User: What is the target?

Model: An iron chaperone from an unclassified Macrococcus, possibly just one domain of it.

User: Here is the target: MHKFDPFFDKLEDVNQLGKVQDLFEWVENTFPQLEREFKWNTPMYSDHGTFILGVSTAKAHISIAPENKTMERFKDKIEAAGYTQTAGLFKVKWKQEFDYNLLKEMIEYNIEDKKDVETFWRK

And the starting 67-residue minibinder: QILSDAEKRRIYRKKGRRREALSPYLDDDERELVKEAVKAFRKTTDIKEKENIVGRMEQFVSPYENQ

In silico complex, binder last:
């Protein structure tokens, strides 16, 4: 499912649109148990009602938010992949490739670490 | 543990101003995400949604602001 209507309307560049669609397709094919959420104007993925991953876009990059605990855990690998980061997200420039091995590790970590979490966010 | 709505709004406005004053920790994109969260917080009356919006904003706040 690729309906992120207001979000995709702002991606008029066909390469940017394709890059975002490729990411969503990869997530959904690799982790078919994840459910698409659309919260606060932002595409997100959840598992049994808990947040797993959020995706946003900016003029220069895609931003990926895997929750703070995961940012802290993978801080060194995110840096080694060549991505700039903040406390809450990391950035993949439009011309950079996604490091899908790293993304898989982060999402797997979230799914397992949050297996018993029943709230949207970690406590 | 449980904050009143007024206290939550004061904390979020302070965090917004503090983030602008402490720009090295947040970029313009994160500030826009926080601004969207604040707008959503003001519009909803659902307490569970308000709590989830708080959690959204907390993802971008520096750990040492957890006093």
């Amino acid at each position: 499912m690729h309906k992120f209507d207001p979000f995709f309307d702002k991606l008029e560049d066909v390469n940017q649109l394709g890059k975002v669609q490729d990411l969503f397709e990869w997530v959904e094919n690799t982790f078919p148990q994840l459910e698409r959420e659309f919260k606060w104007n932002t595409p997100m993925y959840s598992d049994h009602g808990t947040f797993i991953l959020g995706v946003s876009t900016a003029k220069a990059h895609i931003s990926i938010a895997p929750e703070n605990k995961t940012m802290e855990r993978f801080k060194d690998k995110i840096e080694a992949a060549g991505y700039t980061q903040t406390a809450g997200l990391f950035k993949v420039k439009w011309k950079q490739e996604f490091d899908y091995n790293l993304l898989k590790e982060m999402i797997e970590y979230n799914i397992e670490d949050k297996k018993d979490v029943e709230t949207f966010w970690r406590k | 543990q449980i904050l009143s709505d007024a206290e939550k709004r004061r904390i979020y406005r302070k965090k917004g101003r503090r983030r602008e004053a402490l720009s090295p920790y947040l970029d313009d994109d994160e500030r826009e995400l926080v601004k969207e969260a604040v707008k959503a917080f003001r519009k909803t009356t659902d307490i569970k949604e308000k709590e989830n919006i708080v959690g959204r904003m907390e993802q971008f706040v520096s750990p040492y602001e957890n006093q």

Where do they meet?

Model: On target strands and loops, including Trp40, Thr42, Ala58, Leu89 and Trp121, mostly through the binder's third helix. Every structure and binding outcome here is computed, not measured. Each mutant is compared with the template, the best binder so far.

User: What do Glu30Arg, Asn52Ala and Gly55Thr do together?

Model: They are predicted to destabilize the complex greatly, leaving no reliable pose. In the template, Asn52 rests against target Trp40, while Glu30 and Gly55 graze target Leu89 and Trp121. No single swap can be blamed.

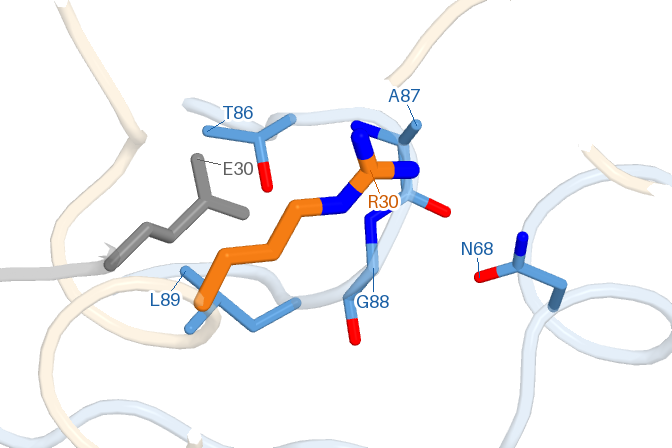
Glu30Arg overlaid on the earlier pose near target Thr86 and Leu89, with the old side chain gray, the new orange and target residues blue. Each close-up shows one of several predicted models, with close polar atoms joined by dashes; a bond that most other predictions lack is treated as absent in the text.

User: And Asn52Asp?

Model: Predicted binding is much stronger, making this the template. In helix 3, Asp52 keeps the packing on target Trp40 and the backbone hydrogen bond to Trp121, and adds target Phe120. Binder Asp29 also trades target Ala58 for His61 and Ser63. Aspartate is a charged near-copy of asparagine, and the benefit may come from a resettled interface.

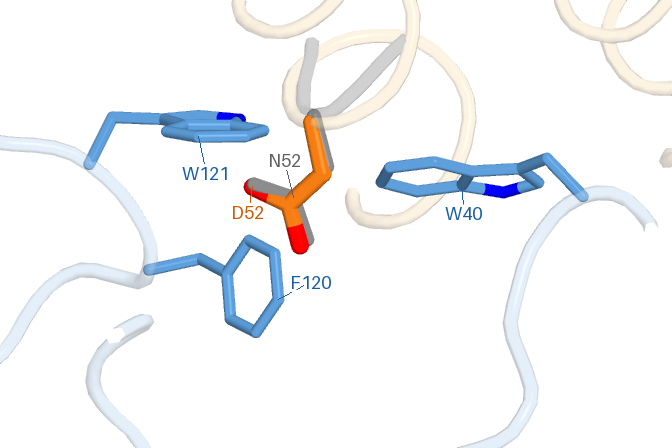
Asn52Asp beside target Trp40, Phe120 and Trp121.

User: What about Phe60Tyr?

Model: It scores far below the template, with no dependable pose. Phe60, late in helix 3, lies against target Gly88, where there may be little room for an added hydroxyl.

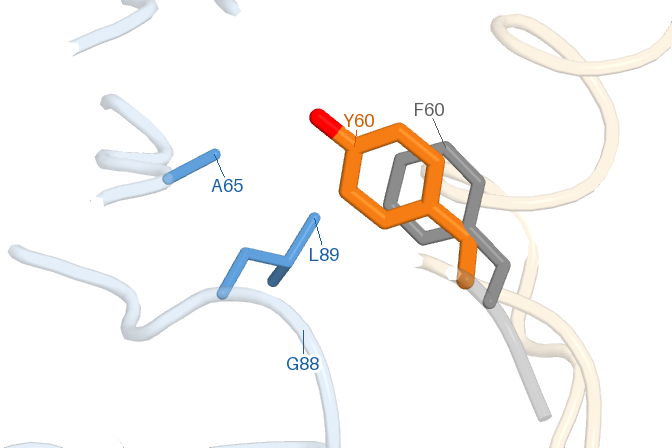
Phe60Tyr with target Ala65, Gly88 and Leu89.

User: How does Glu30Asp fare?

Model: Predicted affinity falls. In helix 2, Glu30 hydrogen-bonds to target Thr86 and touches Leu89. The shorter aspartate loses both and forms a salt bridge with target Lys91, while the pose shifts and binder Asp27 loses its own bridge to that lysine. Reach seems to matter as well as charge.

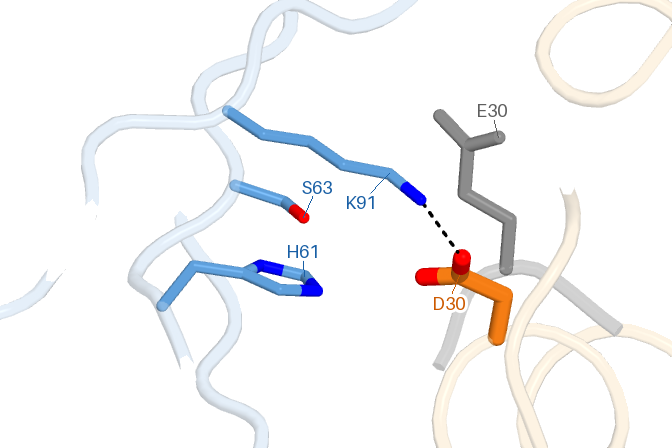
Glu30Asp near target His61, Ser63 and Lys91, with the old binder overlaid on the new pose.

User: Val34Ile?

Model: This swap is expected to reduce affinity. Neither side chain at this helix 2 position steadily touches the target, and binder Phe60 even gains target Leu89, so the contacts leave the drop unexplained.

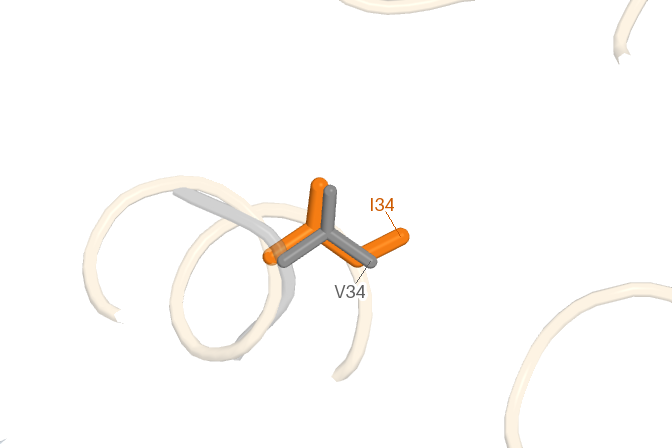
Val34Ile, with no target residue close enough to draw.

User: What happens with Glu49Arg, Gly55Ile and Glu58Asp?

Model: Predicted binding is far weaker, and no convincing pose emerges. In helix 3, Glu49 hydrogen-bonds to target Trp40, while Gly55 and Glu58 only brush target Trp121 and Asn68. Charge reversal or added bulk could be responsible, but the effects are inseparable.

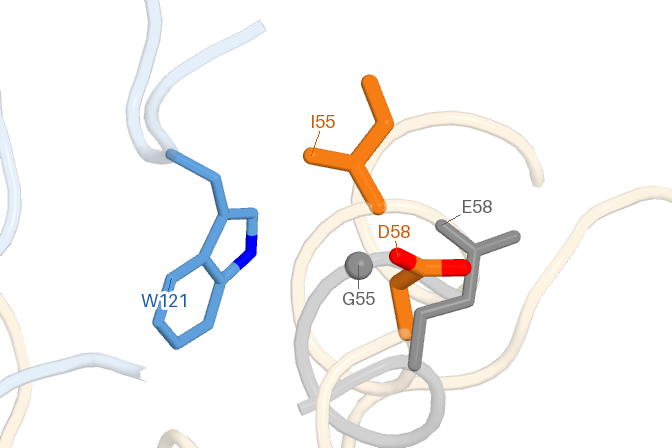
Glu58Asp and Gly55Ile overlaid on the earlier pose near target Trp121.

User: And Asp27Glu, Asp29Gln and Gly55Met?

Model: Predicted affinity falls sharply, with no trustworthy pose. The template's loop residue Asp27 pairs with target Lys91, and Asp29 hydrogen-bonds to target His61 and Ser63. Longer side chains may upset that geometry. All three mutants enlarging Gly55 fare badly, though each carries other swaps.

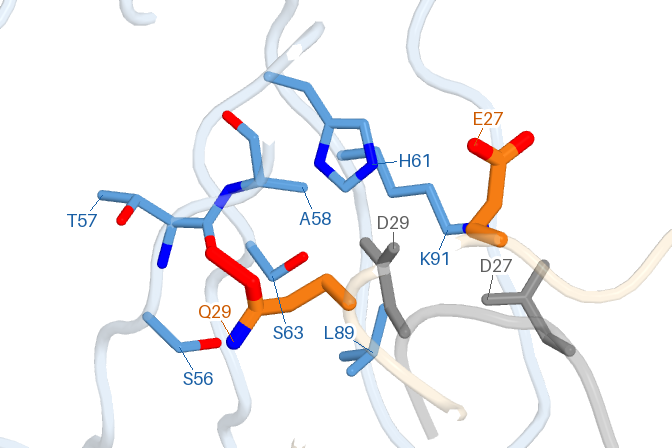
Asp29Gln and Asp27Glu near target His61, Ser63 and Lys91.

User: What does Pro24Lys do?

Model: It is predicted to stabilize the complex and becomes the template. Neither residue makes lasting target contact from helix 1. Elsewhere, binder Phe60, Ser62 and Pro63 gain target Leu89, Asn68 and Ala87 respectively, while Asp27 and Asp29 lose some contacts. Removing proline may let the backbone settle differently.

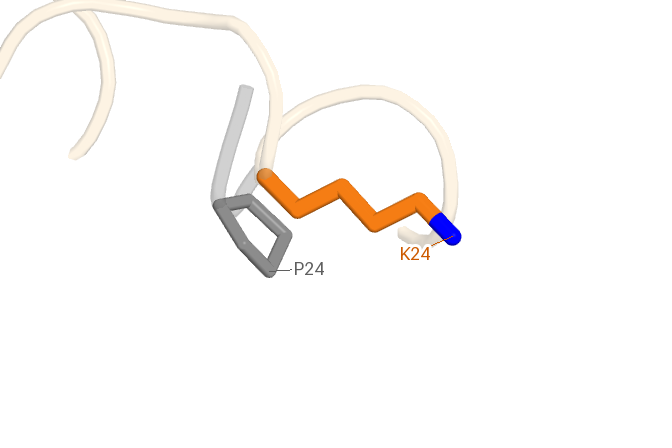
Pro24Lys, with no target residue within drawing range.

User: How does Phe60Tyr behave on this template?

Model: The mutant scores far below it. Phe60 touches target Gly88 and Leu89, whereas tyrosine keeps only Gly88. Binder Asp27 and Asp29 regain contacts without making up the difference. Both tyrosine mutants suggest that this spot favors a wholly nonpolar ring.

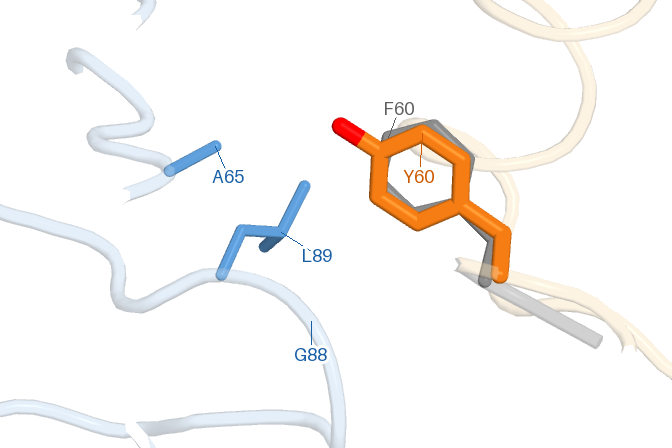
Phe60Tyr near target Ala65, Gly88 and Leu89.

User: Arg56Phe?

Model: It is expected to reduce affinity greatly. From helix 3, Arg56 lies along target Trp40, Met44 and Trp121 and hydrogen-bonds to Thr42. Phenylalanine touches all four but cannot form that bond. Arginine's charged tip, which can also interact favorably with tryptophan rings, probably supplies what packing alone cannot.

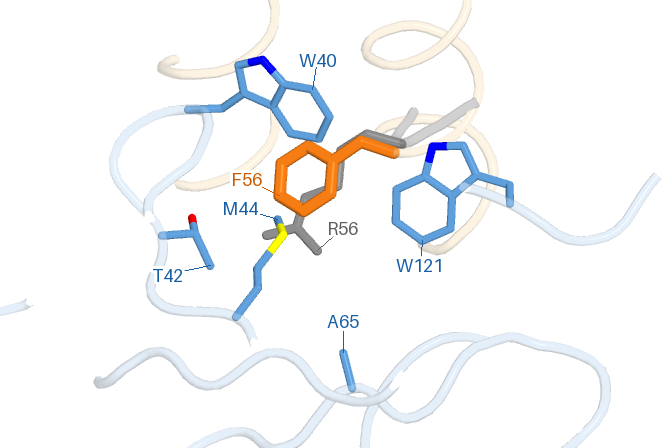
Arg56Phe among target Trp40, Thr42, Met44 and Trp121.

User: What about Glu36Leu, Ile53Trp and Arg56Gln?

Model: Together they are predicted to destabilize the complex severely, and the pose is uncertain. In the template, Glu36 touches target Asn41, and both Ile53 and Arg56 rest on target Trp40. Crowding at 53 and loss of the arginine are plausible causes, neither isolated here.

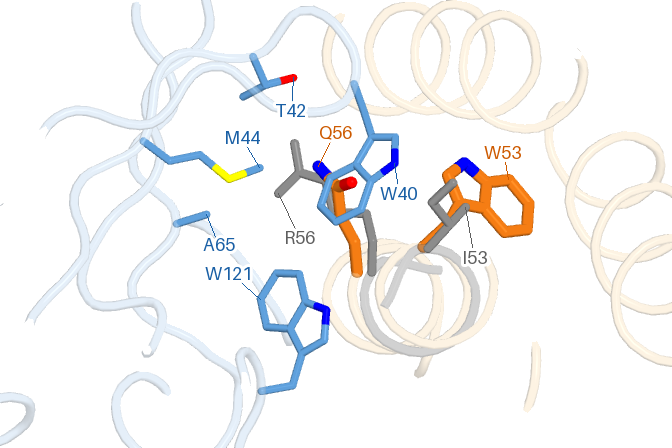
Arg56Gln and Ile53Trp near target Trp40, Thr42, Met44 and Trp121.

User: And Ser4Thr, Glu20Leu and Asp29His?

Model: Predicted affinity rises, and all three enter the template. Positions 4 and 20, in a loop and helix 1, make no steady target contact. In helix 2, His29 gives up aspartate's salt bridge to target Lys91 and hydrogen bond to His61. It instead bonds to target Ser56 and Ser63 and nestles against Thr57, Ala58 and His61. A polar ring may suit this strand surface, although the credit cannot be assigned to one swap.

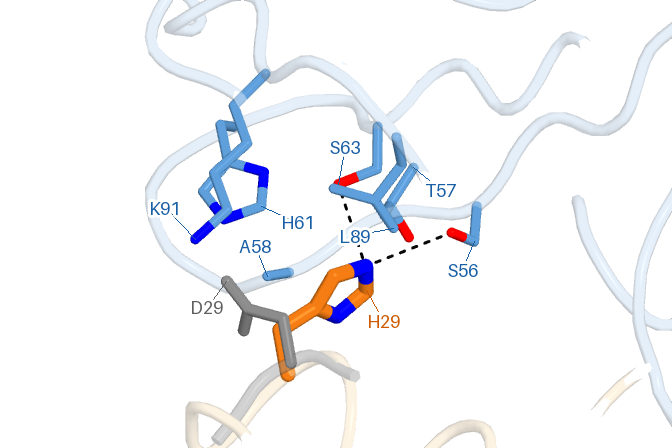
Asp29His with target Ser56, Thr57, Ala58, His61, Ser63 and Lys91.

User: Ile2Asn, Lys14Ala and Ile47Val?

Model: Predicted binding is about the same, so the template stays. These positions, in a loop, helix 1 and helix 3, lack persistent target contacts before and after, which fits the outcome.

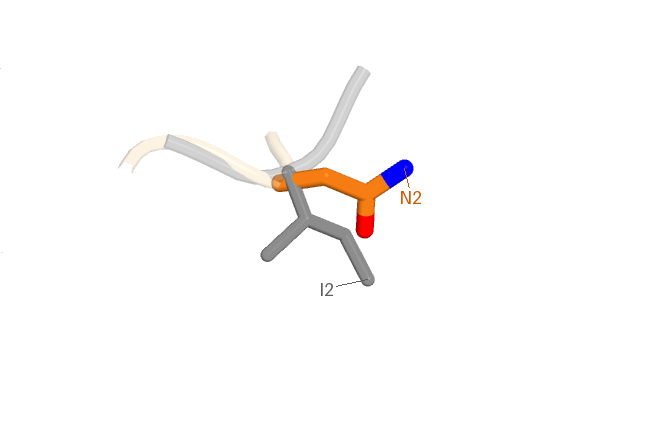
Ile2Asn, with no target residue near enough to show.

User: What does Glu36Ser do?

Model: It scores level with the template and is not kept. Glu36 in helix 2 leans on target Asn41, while the smaller serine only skims Trp40 and Asn41. That contact apparently contributes little.

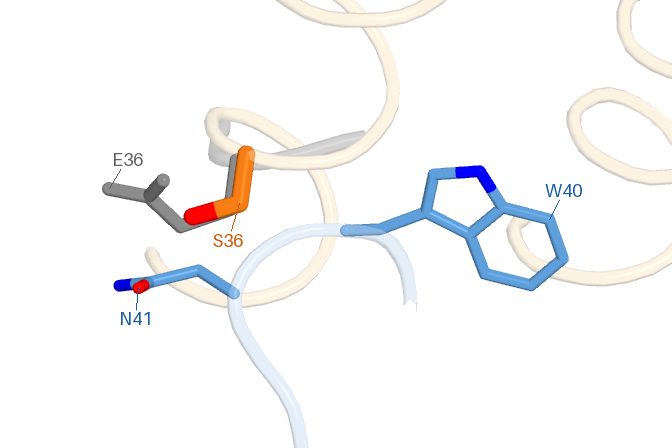
Glu36Ser beside target Trp40 and Asn41.

User: And Ala37Gly?

Model: Predicted binding is weaker. Ala37's light touch on target Trp40 disappears, although binder His29 and Glu36 gain hydrogen bonds. Glycine's flexibility may also loosen helix 2.

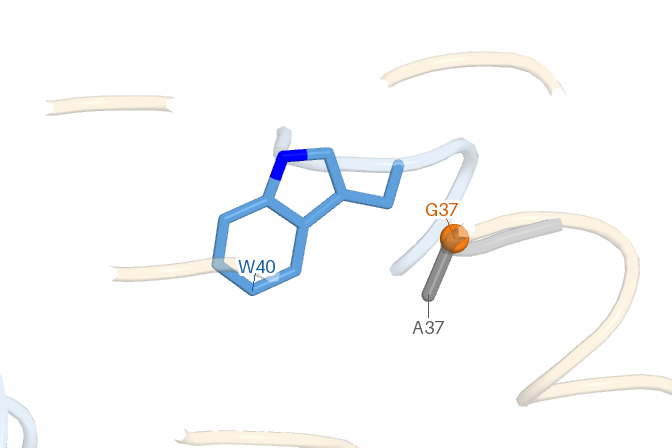
Ala37Gly near target Trp40.

User: How about Arg56Val?

Model: Predicted affinity falls steeply. Valine still touches target Trp40 and Trp121 but loses Met44 and the hydrogen bond to Thr42. As with phenylalanine, a nonpolar side chain seems a poor substitute for arginine's long, charged one.

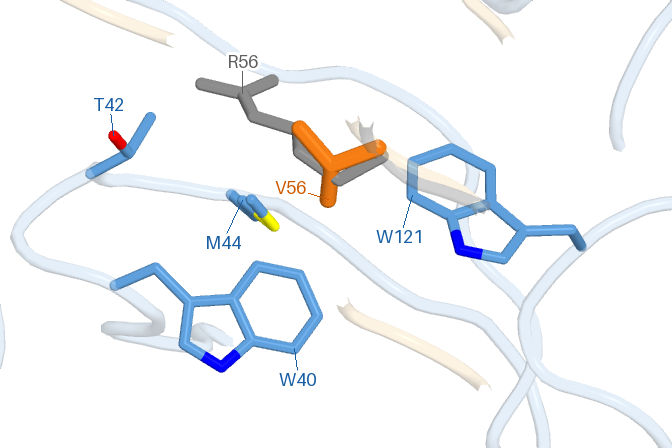
Arg56Val among target Trp40, Thr42, Met44 and Trp121.

User: Which design comes out best overall?

Model: The one carrying Ser4Thr, Glu20Leu, Pro24Lys, Asp29His and Asn52Asp. It scores far above the start, with a confidently modelled interface.

Its sequence is: QILTDAEKRRIYRKKGRRRLALSKYLDDHERELVKEAVKAFRKTTDIKEKEDIVGRMEQFVSPYENQ

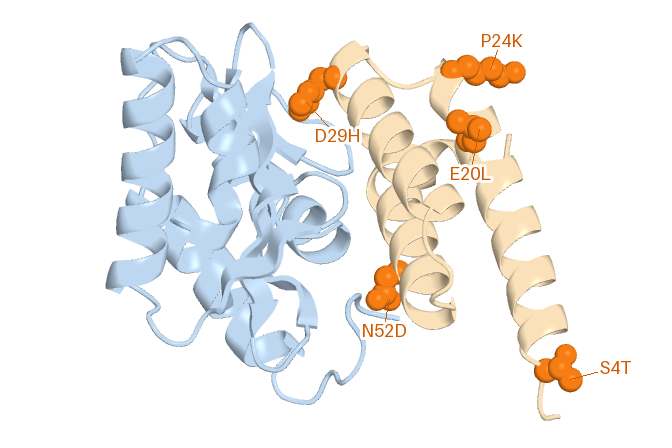
The final complex, with the target pale blue, the binder pale orange and side chains differing from the start as orange spheres.

User: So what does this target want from a binder?

Model: The predictions favor a third helix fitted against target Trp40 and Trp121. That means aspartate at binder position 52, and arginine at 56, which also reaches target Thr42 and Met44. Binder Glu49, Ile53 and Gln59 support this patch, though none is tested alone. Position 60 favors phenylalanine against target Gly88 and Leu89.

Around helix 2, they favor glutamate at 30, long enough to reach target Thr86, with binder Asp27 pairing with target Lys91 and, tentatively, histidine at 29 on the strand surface. Away from the interface, lysine is preferred to proline at 24.

They argue against nonpolar replacements at 56, tyrosine at 60, aspartate at 30, isoleucine at 34 and glycine at 37. Enlarging Gly55 is suspect, but appears only alongside other swaps.